The target was a bacterial HTH hxlR-type domain-containing protein: MRRYANSTSFKRSNCAVACTLDLIGDKWTLLIIRDMFFGKTRYKEFQDSEEGIPTNILTNRLRKLESAGLVAKSPYQKNPVRYEYRLTEAGRSLGPILKSIINWAGEYIPGVRRPKASQTRTTG

The starting binder was a nanobody, numbered sequentially along its chain: QLQLVESGGGLVQAGGSLRLSCTASGFGFQMGWFRQGPGKEREFVASIEELYDRDYYADSVKGRFTISRDNAKNTLYLQMNSLKSEDTAVYYCAAGPVYRPGRTEYYEYWGKGTRVTVSS

This is the structural model for those sequences.
């Protein structure tokens, strides 16, 4: 993992929040991770998500995720070679972060998709 | 090393109800129940995913069983109503890292099971 190869080479600071944002803090990366949690593994599946990720960004973010050790790439076809992308153990550890984002957004951002449990508590 | 512990199995008369519980030691994105009846292969019962609480049921239990979670206690429930003798089985709690309901190979962690016997 190149980002962690040297602890003195932090991008901005050694702050955990800053380091996390440097890794996953753009508008696309966590959506790709979300899609992998929901079983998407192929480039086209990520490309077809309703947020409409641009091809050049998707390609860049998948490389970044692989380089960071959050995603593993493996071939599923040889001629031409085609890859599937799956969360590593480290990538799966982001699950609680996604859950916290969803819960917070459901509380404070009107109209977002909410978990069923929070929907049954709505009275106004 | 996610650990899953089931409880709540027992003997119940047909038409009755029973609630199973499964306590998990951590985050398991997709959680579910499978069952294995005498002389049968393990079959899917119900699943729920942790982000949006989306659930999915086998046709044989739809309308009778309800899966739910208590996120604060990291506990999975299966409420079983209108029980039939065909529901007699060992019930297993399972968890996996991706949402593939009904696909046994996508569940990496399994409990030891709890026995449910439905008498007529």
């Amino acid at each position: 993992m190149r980002r962690y190869a040297n602890s003195t080479s932090f991008k901005r600071s050694n702050c955990a929040v800053a380091c996390t944002l440097d890794l996953i803090g753009d508008k696309w990366t966590l959506l790709i991770i979300r899609d992998m949690f929901f079983g998407k593994t192929r480039y086209k599946e990520f490309q077809d998500s309703e947020e409409g990720i641009p091809t050049n960004i998707l390609t860049n973010r998948l490389r970044k995720l692989e380089s960071a050790g959050l995603v593993a790439k493996s071939p599923y076809q040889k001629n031409p070679v085609r890859y599937e992308y799956r969360l590593t153990e480290a990538g799966r550890s982001l699950g609680p972060i996604l859950k916290s984002i969803i819960n917070w957004a459901g509380e404070y951002i009107p109209g977002v998709r909410r978990p069923k449990a929070s929907q049954t508590r709505t009275t106004g | 090393q996610l650990q899953l512990v089931e409880s709540g199995g027992g003997l119940v008369q047909a038409g009755g109800s029973l609630r199973l519980s499964c306590t998990a030691s951590g985050f398991g994105f997709q959680m579910g129940w499978f069952r294995q009846g005498p002389g049968k292969e393990r079959e899917f019962v119900a699943s729920i995913e942790e982000l949006y609480d989306r659930d999915y049921y086998a046709d044989s239990v739809k309308g009778r069983f309800t899966i739910s979670r208590d996120n604060a206690k990291n506990t999975l429930y299966l409420q079983m109503n209108s029980l039939k003798s065909e529901d007699t089985a060992v019930y297993y709690c399972a968890a996996g890292p991706v949402y593939r309901p009904g696909r046994t190979e996508y569940y990496e962690y399994w409990g030891k099971g709890t026995r449910v016997t439905v008498s007529s």

All structures and effects described here were predicted by computer, and none was measured in a binding experiment.

The first design carried Y52H in the binder's CDR2 loop and scored far below the starting baseline. The tyrosine had rested against target F38, I102, R113 and R114, with a main-chain hydrogen bond to target K116. With histidine, no reliable complex emerged, suggesting that a smaller, more polar ring could not fill this site.

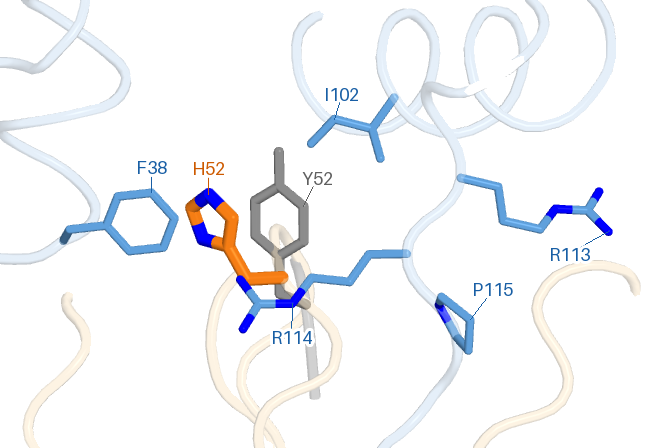
Y52H near target F38, I102, R113 and R114, with the old side chain in gray, the new one in orange and target residues in blue. Dashes in these pictures mark polar contacts in a single prediction; the text follows the consensus of the predictions, so the two can differ.

F29I, in CDR1, was predicted to impair binding. Phenylalanine had touched both F37 and F38 on a target helix, whereas isoleucine reached only F37. Binder R54 also lost its contact with target F38.

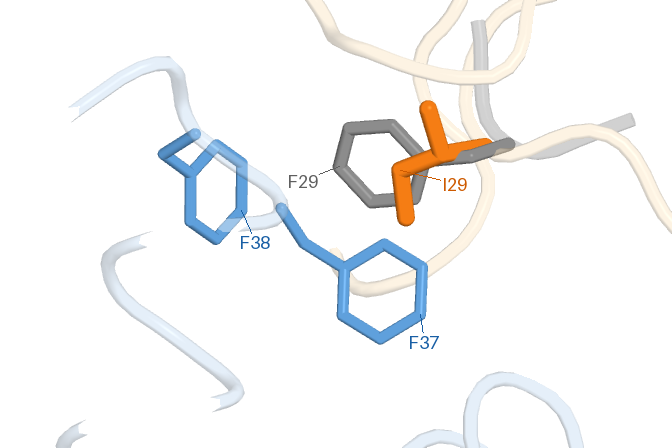
F29I beside target F37 and F38.

For R100Y, in CDR3, the predicted effect was strongly negative. Arginine had lain against G39 in a target loop and hydrogen-bonded to its backbone. The variant could not be placed with confidence, perhaps because a rigid ring could not reproduce the reach of a flexible hydrogen-bond donor.

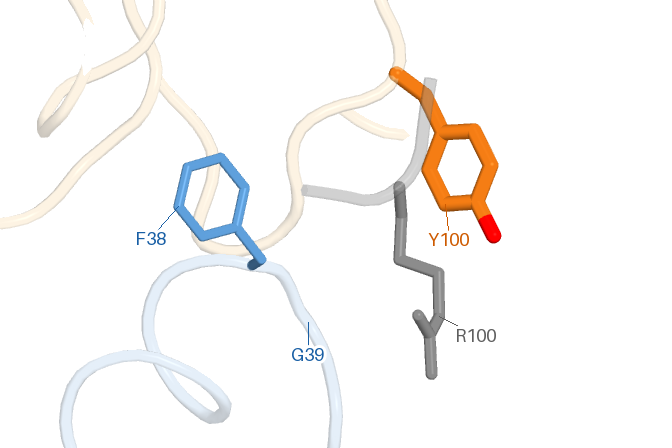
R100Y beside target F38 and G39.

P97G, in the same binder loop, was predicted to destabilize the complex severely. Proline had packed against target R92, and with glycine the binding mode became uncertain. Both the missing side chain and a more flexible backbone may have contributed.

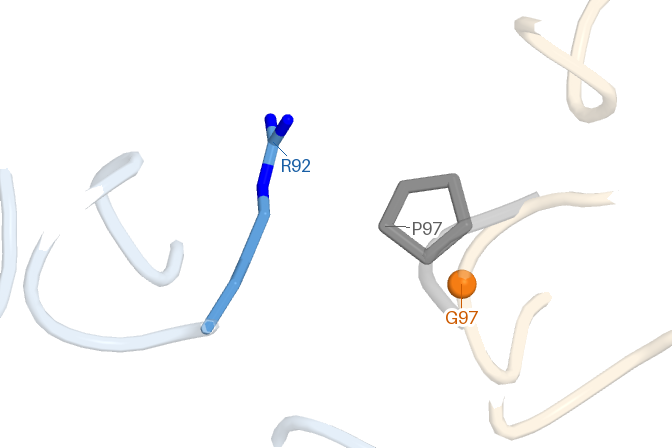
P97G overlaid on the earlier design's pose, near target R92.

The neighboring replacement V98W scored far below the baseline. Valine had made a compact nonpolar contact with target F37. Tryptophan gave no dependable arrangement of the two proteins, possibly because it was too bulky for the space.

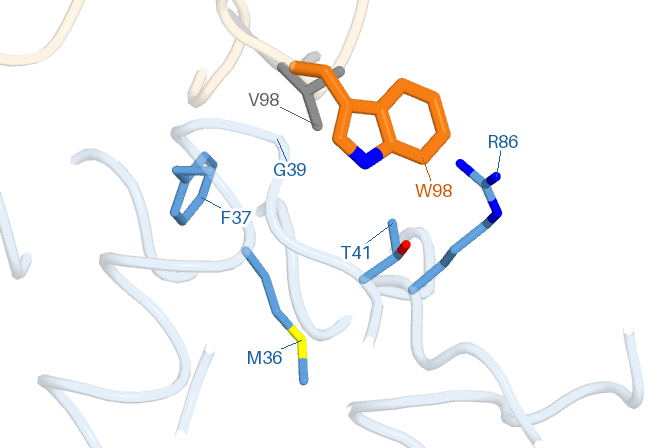
V98W among target M36, F37, G39 and R86.

R54D, in CDR2, was predicted to improve binding, and this design became the baseline. Arginine had leaned on target F38, while aspartate formed a salt bridge with target R113. The charge reversal probably suited this basic stretch of the target, where K116 already paired with binder D55.

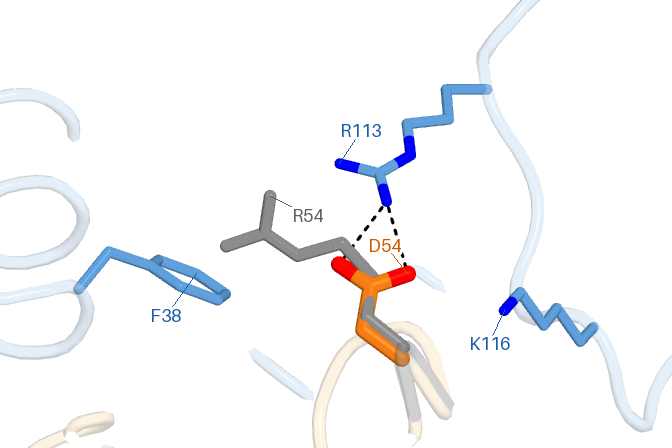
R54D with target F38, R113 and K116.

Added to that baseline, D53I had a negative predicted effect. Isoleucine kept the contact with target K116 but lost the aspartate's hydrogen bond to the backbone of target A117. A new salt bridge between binder D54 and target K116 apparently did not make up for placing a nonpolar group in these polar surroundings.

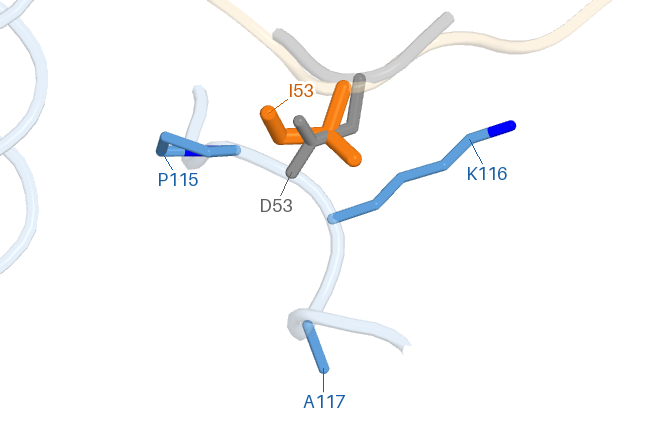
D53I beside target P115, K116 and A117.

L51K, also in CDR2, was predicted to impair binding greatly. Leucine had nestled among target F38, L98, K99 and I102, and the lysine variant had no trustworthy placement. Burying a positive charge in a largely hydrophobic patch, next to another lysine, was the likely cost.

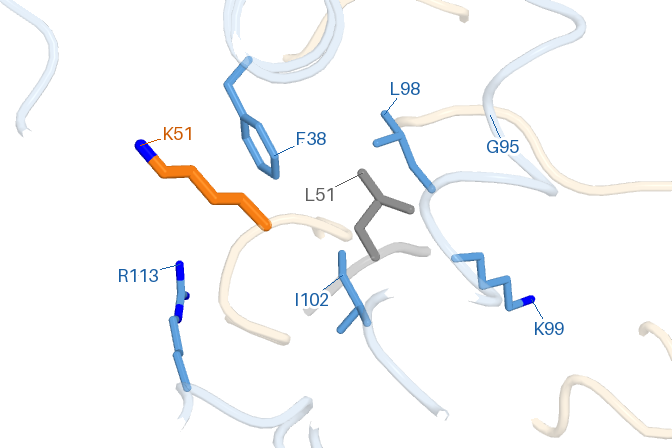
L51K overlaid on the earlier design's pose, among target F38, L98, K99 and I102.

The design with F29L scored far below the baseline. Like isoleucine, leucine held on to target F37 and gave up F38. Elsewhere, binder D53 gained a salt bridge to target K99 and binder R69 no longer lay near that like charge, but binder E108 lost its salt bridge to target R92. Hydrophobic character alone seemed insufficient at position 29.

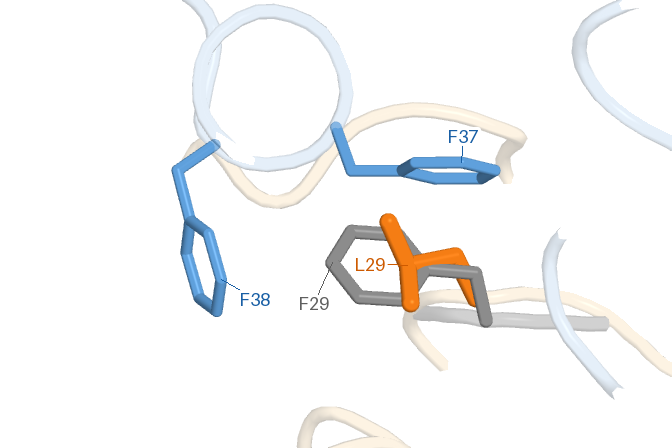
F29L beside target F37 and F38.

E50Y, in CDR2, was predicted to stabilize the complex and joined R54D in the baseline. Glutamate had formed a salt bridge with target K99. Tyrosine instead lay along the target helix at G95, P96 and K99, with a backbone hydrogen bond to K99, and binder V98 regained contact with target F37.

The broader packing appeared to outweigh the loss of the salt bridge, as well as that of the links from binder D53 to target A117 and from binder E108 to target R92. It may also have helped that binder R69 was no longer close to target K99.

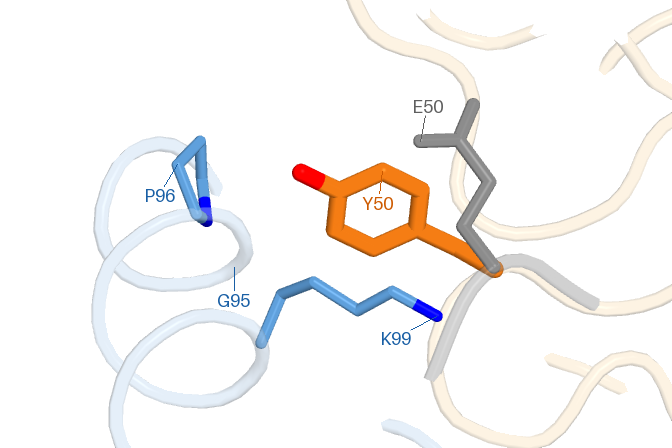
E50Y with target G95, P96 and K99.

On this baseline, the predicted effect of F29K was strongly negative. Lysine gave up the ring's contacts with target F37 and F38 and sat near target R92, where repulsion would be expected. The binder shifted: its Y50 left target P96 and met F37, and its L51 left target K99 and met R34 and F37.

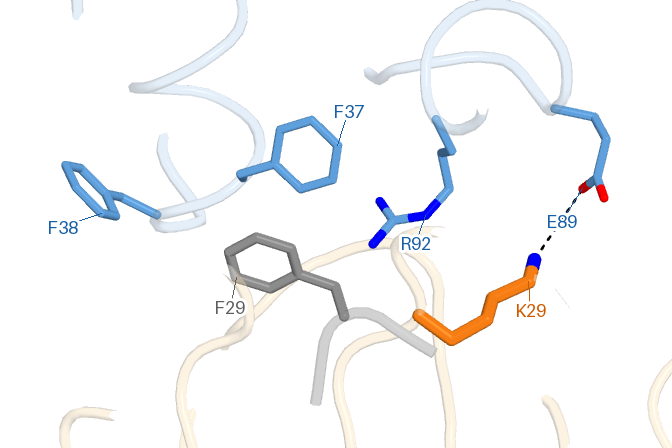
F29K with target F37, F38, E89 and R92.

F29I was then repeated in the presence of D54 and Y50, and it scored far below the baseline. Isoleucine touched target F37 and R92 but again missed F38. Although CDR2 picked up other contacts, binder V98 lost its packing against target F37 and binder Y99 lost its main-chain hydrogen bond to that residue. The ring at position 29 may therefore have helped to seat CDR3 as well.

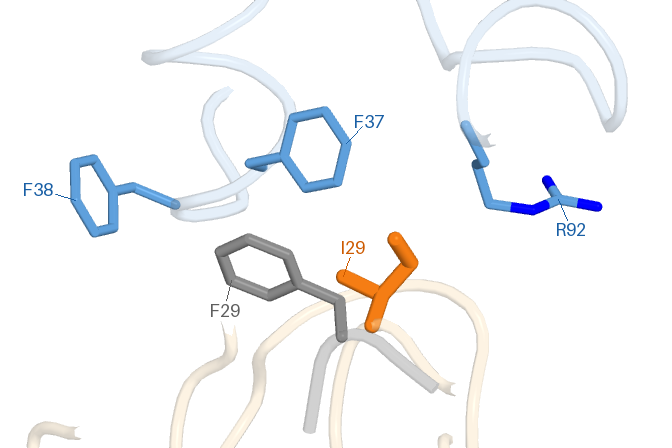
F29I with target F37, F38 and R92.

V98W, also repeated on this baseline, was predicted to destabilize the complex greatly. This time tryptophan could be placed, keeping the valine's contact with target F37 and extending to R86 on a target strand. These contacts did not explain the penalty, but both designs with this replacement were consistent with a preference for a small side chain.

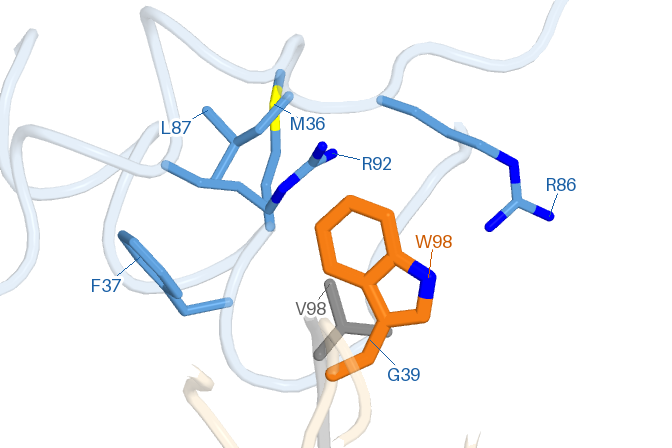
V98W among target M36, F37, R86 and R92.

D53N left predicted binding essentially unchanged and was not carried forward. Asparagine preserved the packing against target K116 and added a hydrogen bond to its backbone, while binder Y52 gained contact with target P115. Taken with D53I, this suggested that polarity mattered more than charge at position 53.

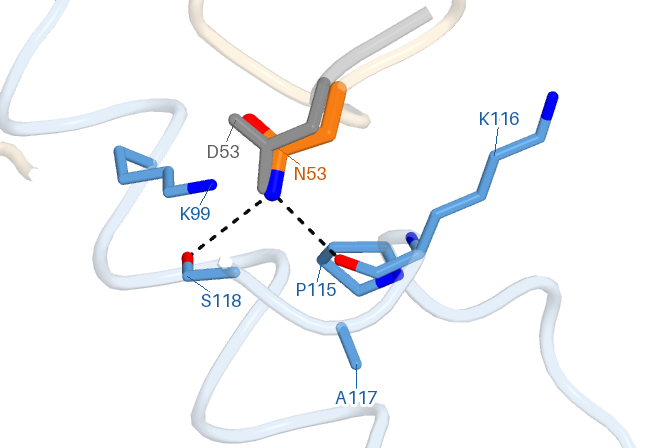
D53N near target P115, K116 and A117.

Y52D was predicted to impair binding severely. In the baseline, tyrosine lay against target I102, R113 and R114 and retained its main-chain bond to target K116. With aspartate, no convincing complex was found, despite the nearby basic residues. As with histidine, the loss of the large ring's packing surface was the probable cause.

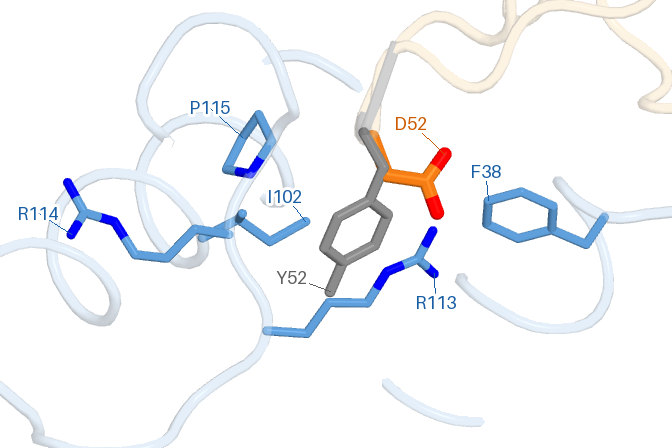
Y52D overlaid on the earlier design's pose, near target I102, R113 and R114.

The Y50G design scored below the baseline. Glycine kept the backbone hydrogen bond to target K99 but lost the packing along target G95, P96 and K99. Salt bridges formed from binder D53 to target K99 and from binder E108 to target R92 without making up the difference, which supported a role for the tyrosine ring itself.

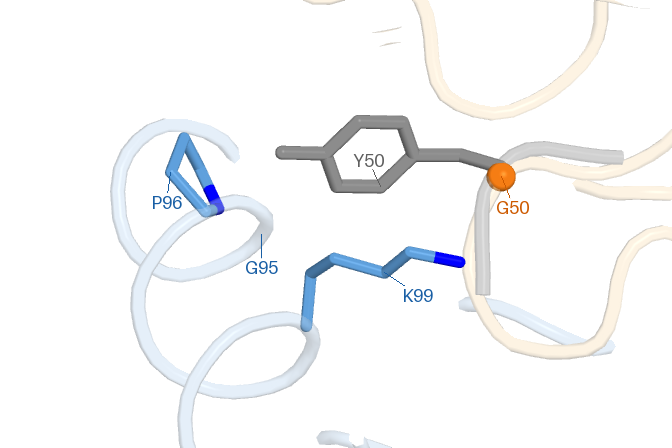
Y50G with target G95, P96 and K99.

For Y99W, in CDR3, the predicted effect was positive, and the replacement was kept. Like tyrosine, tryptophan made a main-chain hydrogen bond with target F37 and rested on target F38. The unchanged partners left the gain unexplained, though the larger ring may have covered F38 more fully.

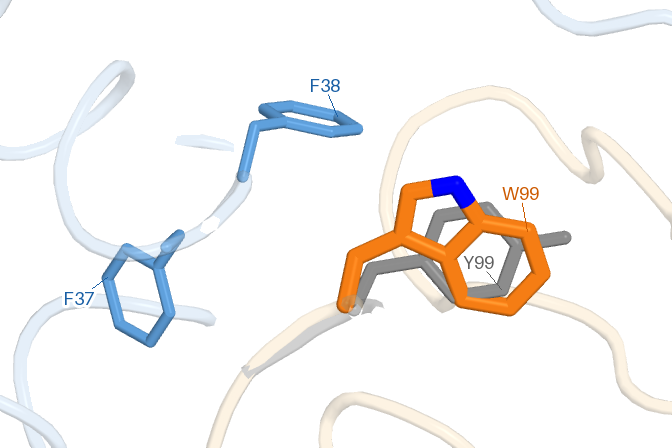
Y99W beside target F37 and F38.

The best design overall combined E50Y, R54D and Y99W. It scored far above the starting nanobody, and its interface was predicted with confidence.

Its sequence was: QLQLVESGGGLVQAGGSLRLSCTASGFGFQMGWFRQGPGKEREFVASIEYLYDDDYYADSVKGRFTISRDNAKNTLYLQMNSLKSEDTAVYYCAAGPVWRPGRTEYYEYWGKGTRVTVSS

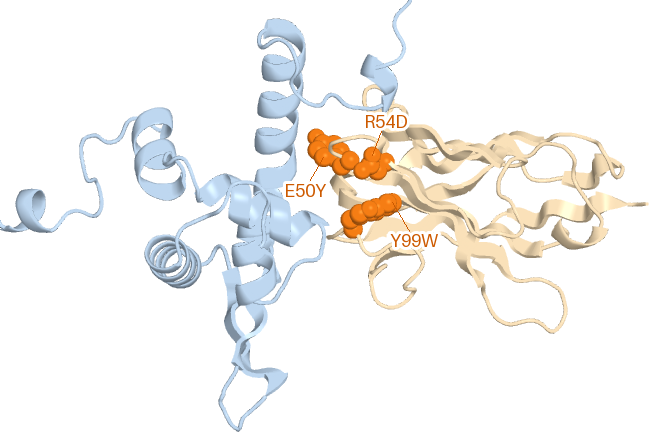
The final complex, with the target in pale blue, the binder in pale orange and the side chains that differ from the start as orange spheres.

Taken together, the predictions favored a binder that surrounded target F37 and F38 with well-fitted nonpolar groups: phenylalanine at 29 to span both rings, a compact valine at 98 and a large aromatic at 99, where tryptophan scored above tyrosine. Binder P97 against target R92 and binder R100 at the backbone of target G39 flanked this patch. Along the target helix from G95 to I102, the preferred binder residues were tyrosine at 50, leucine at 51 and tyrosine at 52. Facing target R113 and K116, the favored design had aspartates at 54 and 55, along with a small polar residue at 53.

The predictions disfavored charged replacements at binder positions 29, 51 and 52, aliphatic residues at 29 and 53, histidine at 52, glycine at 50 and 97, and bulky rings at 98 and 100. A complementary charge was predicted to help at position 54, but salt bridges gained elsewhere did not compensate for lost aromatic packing.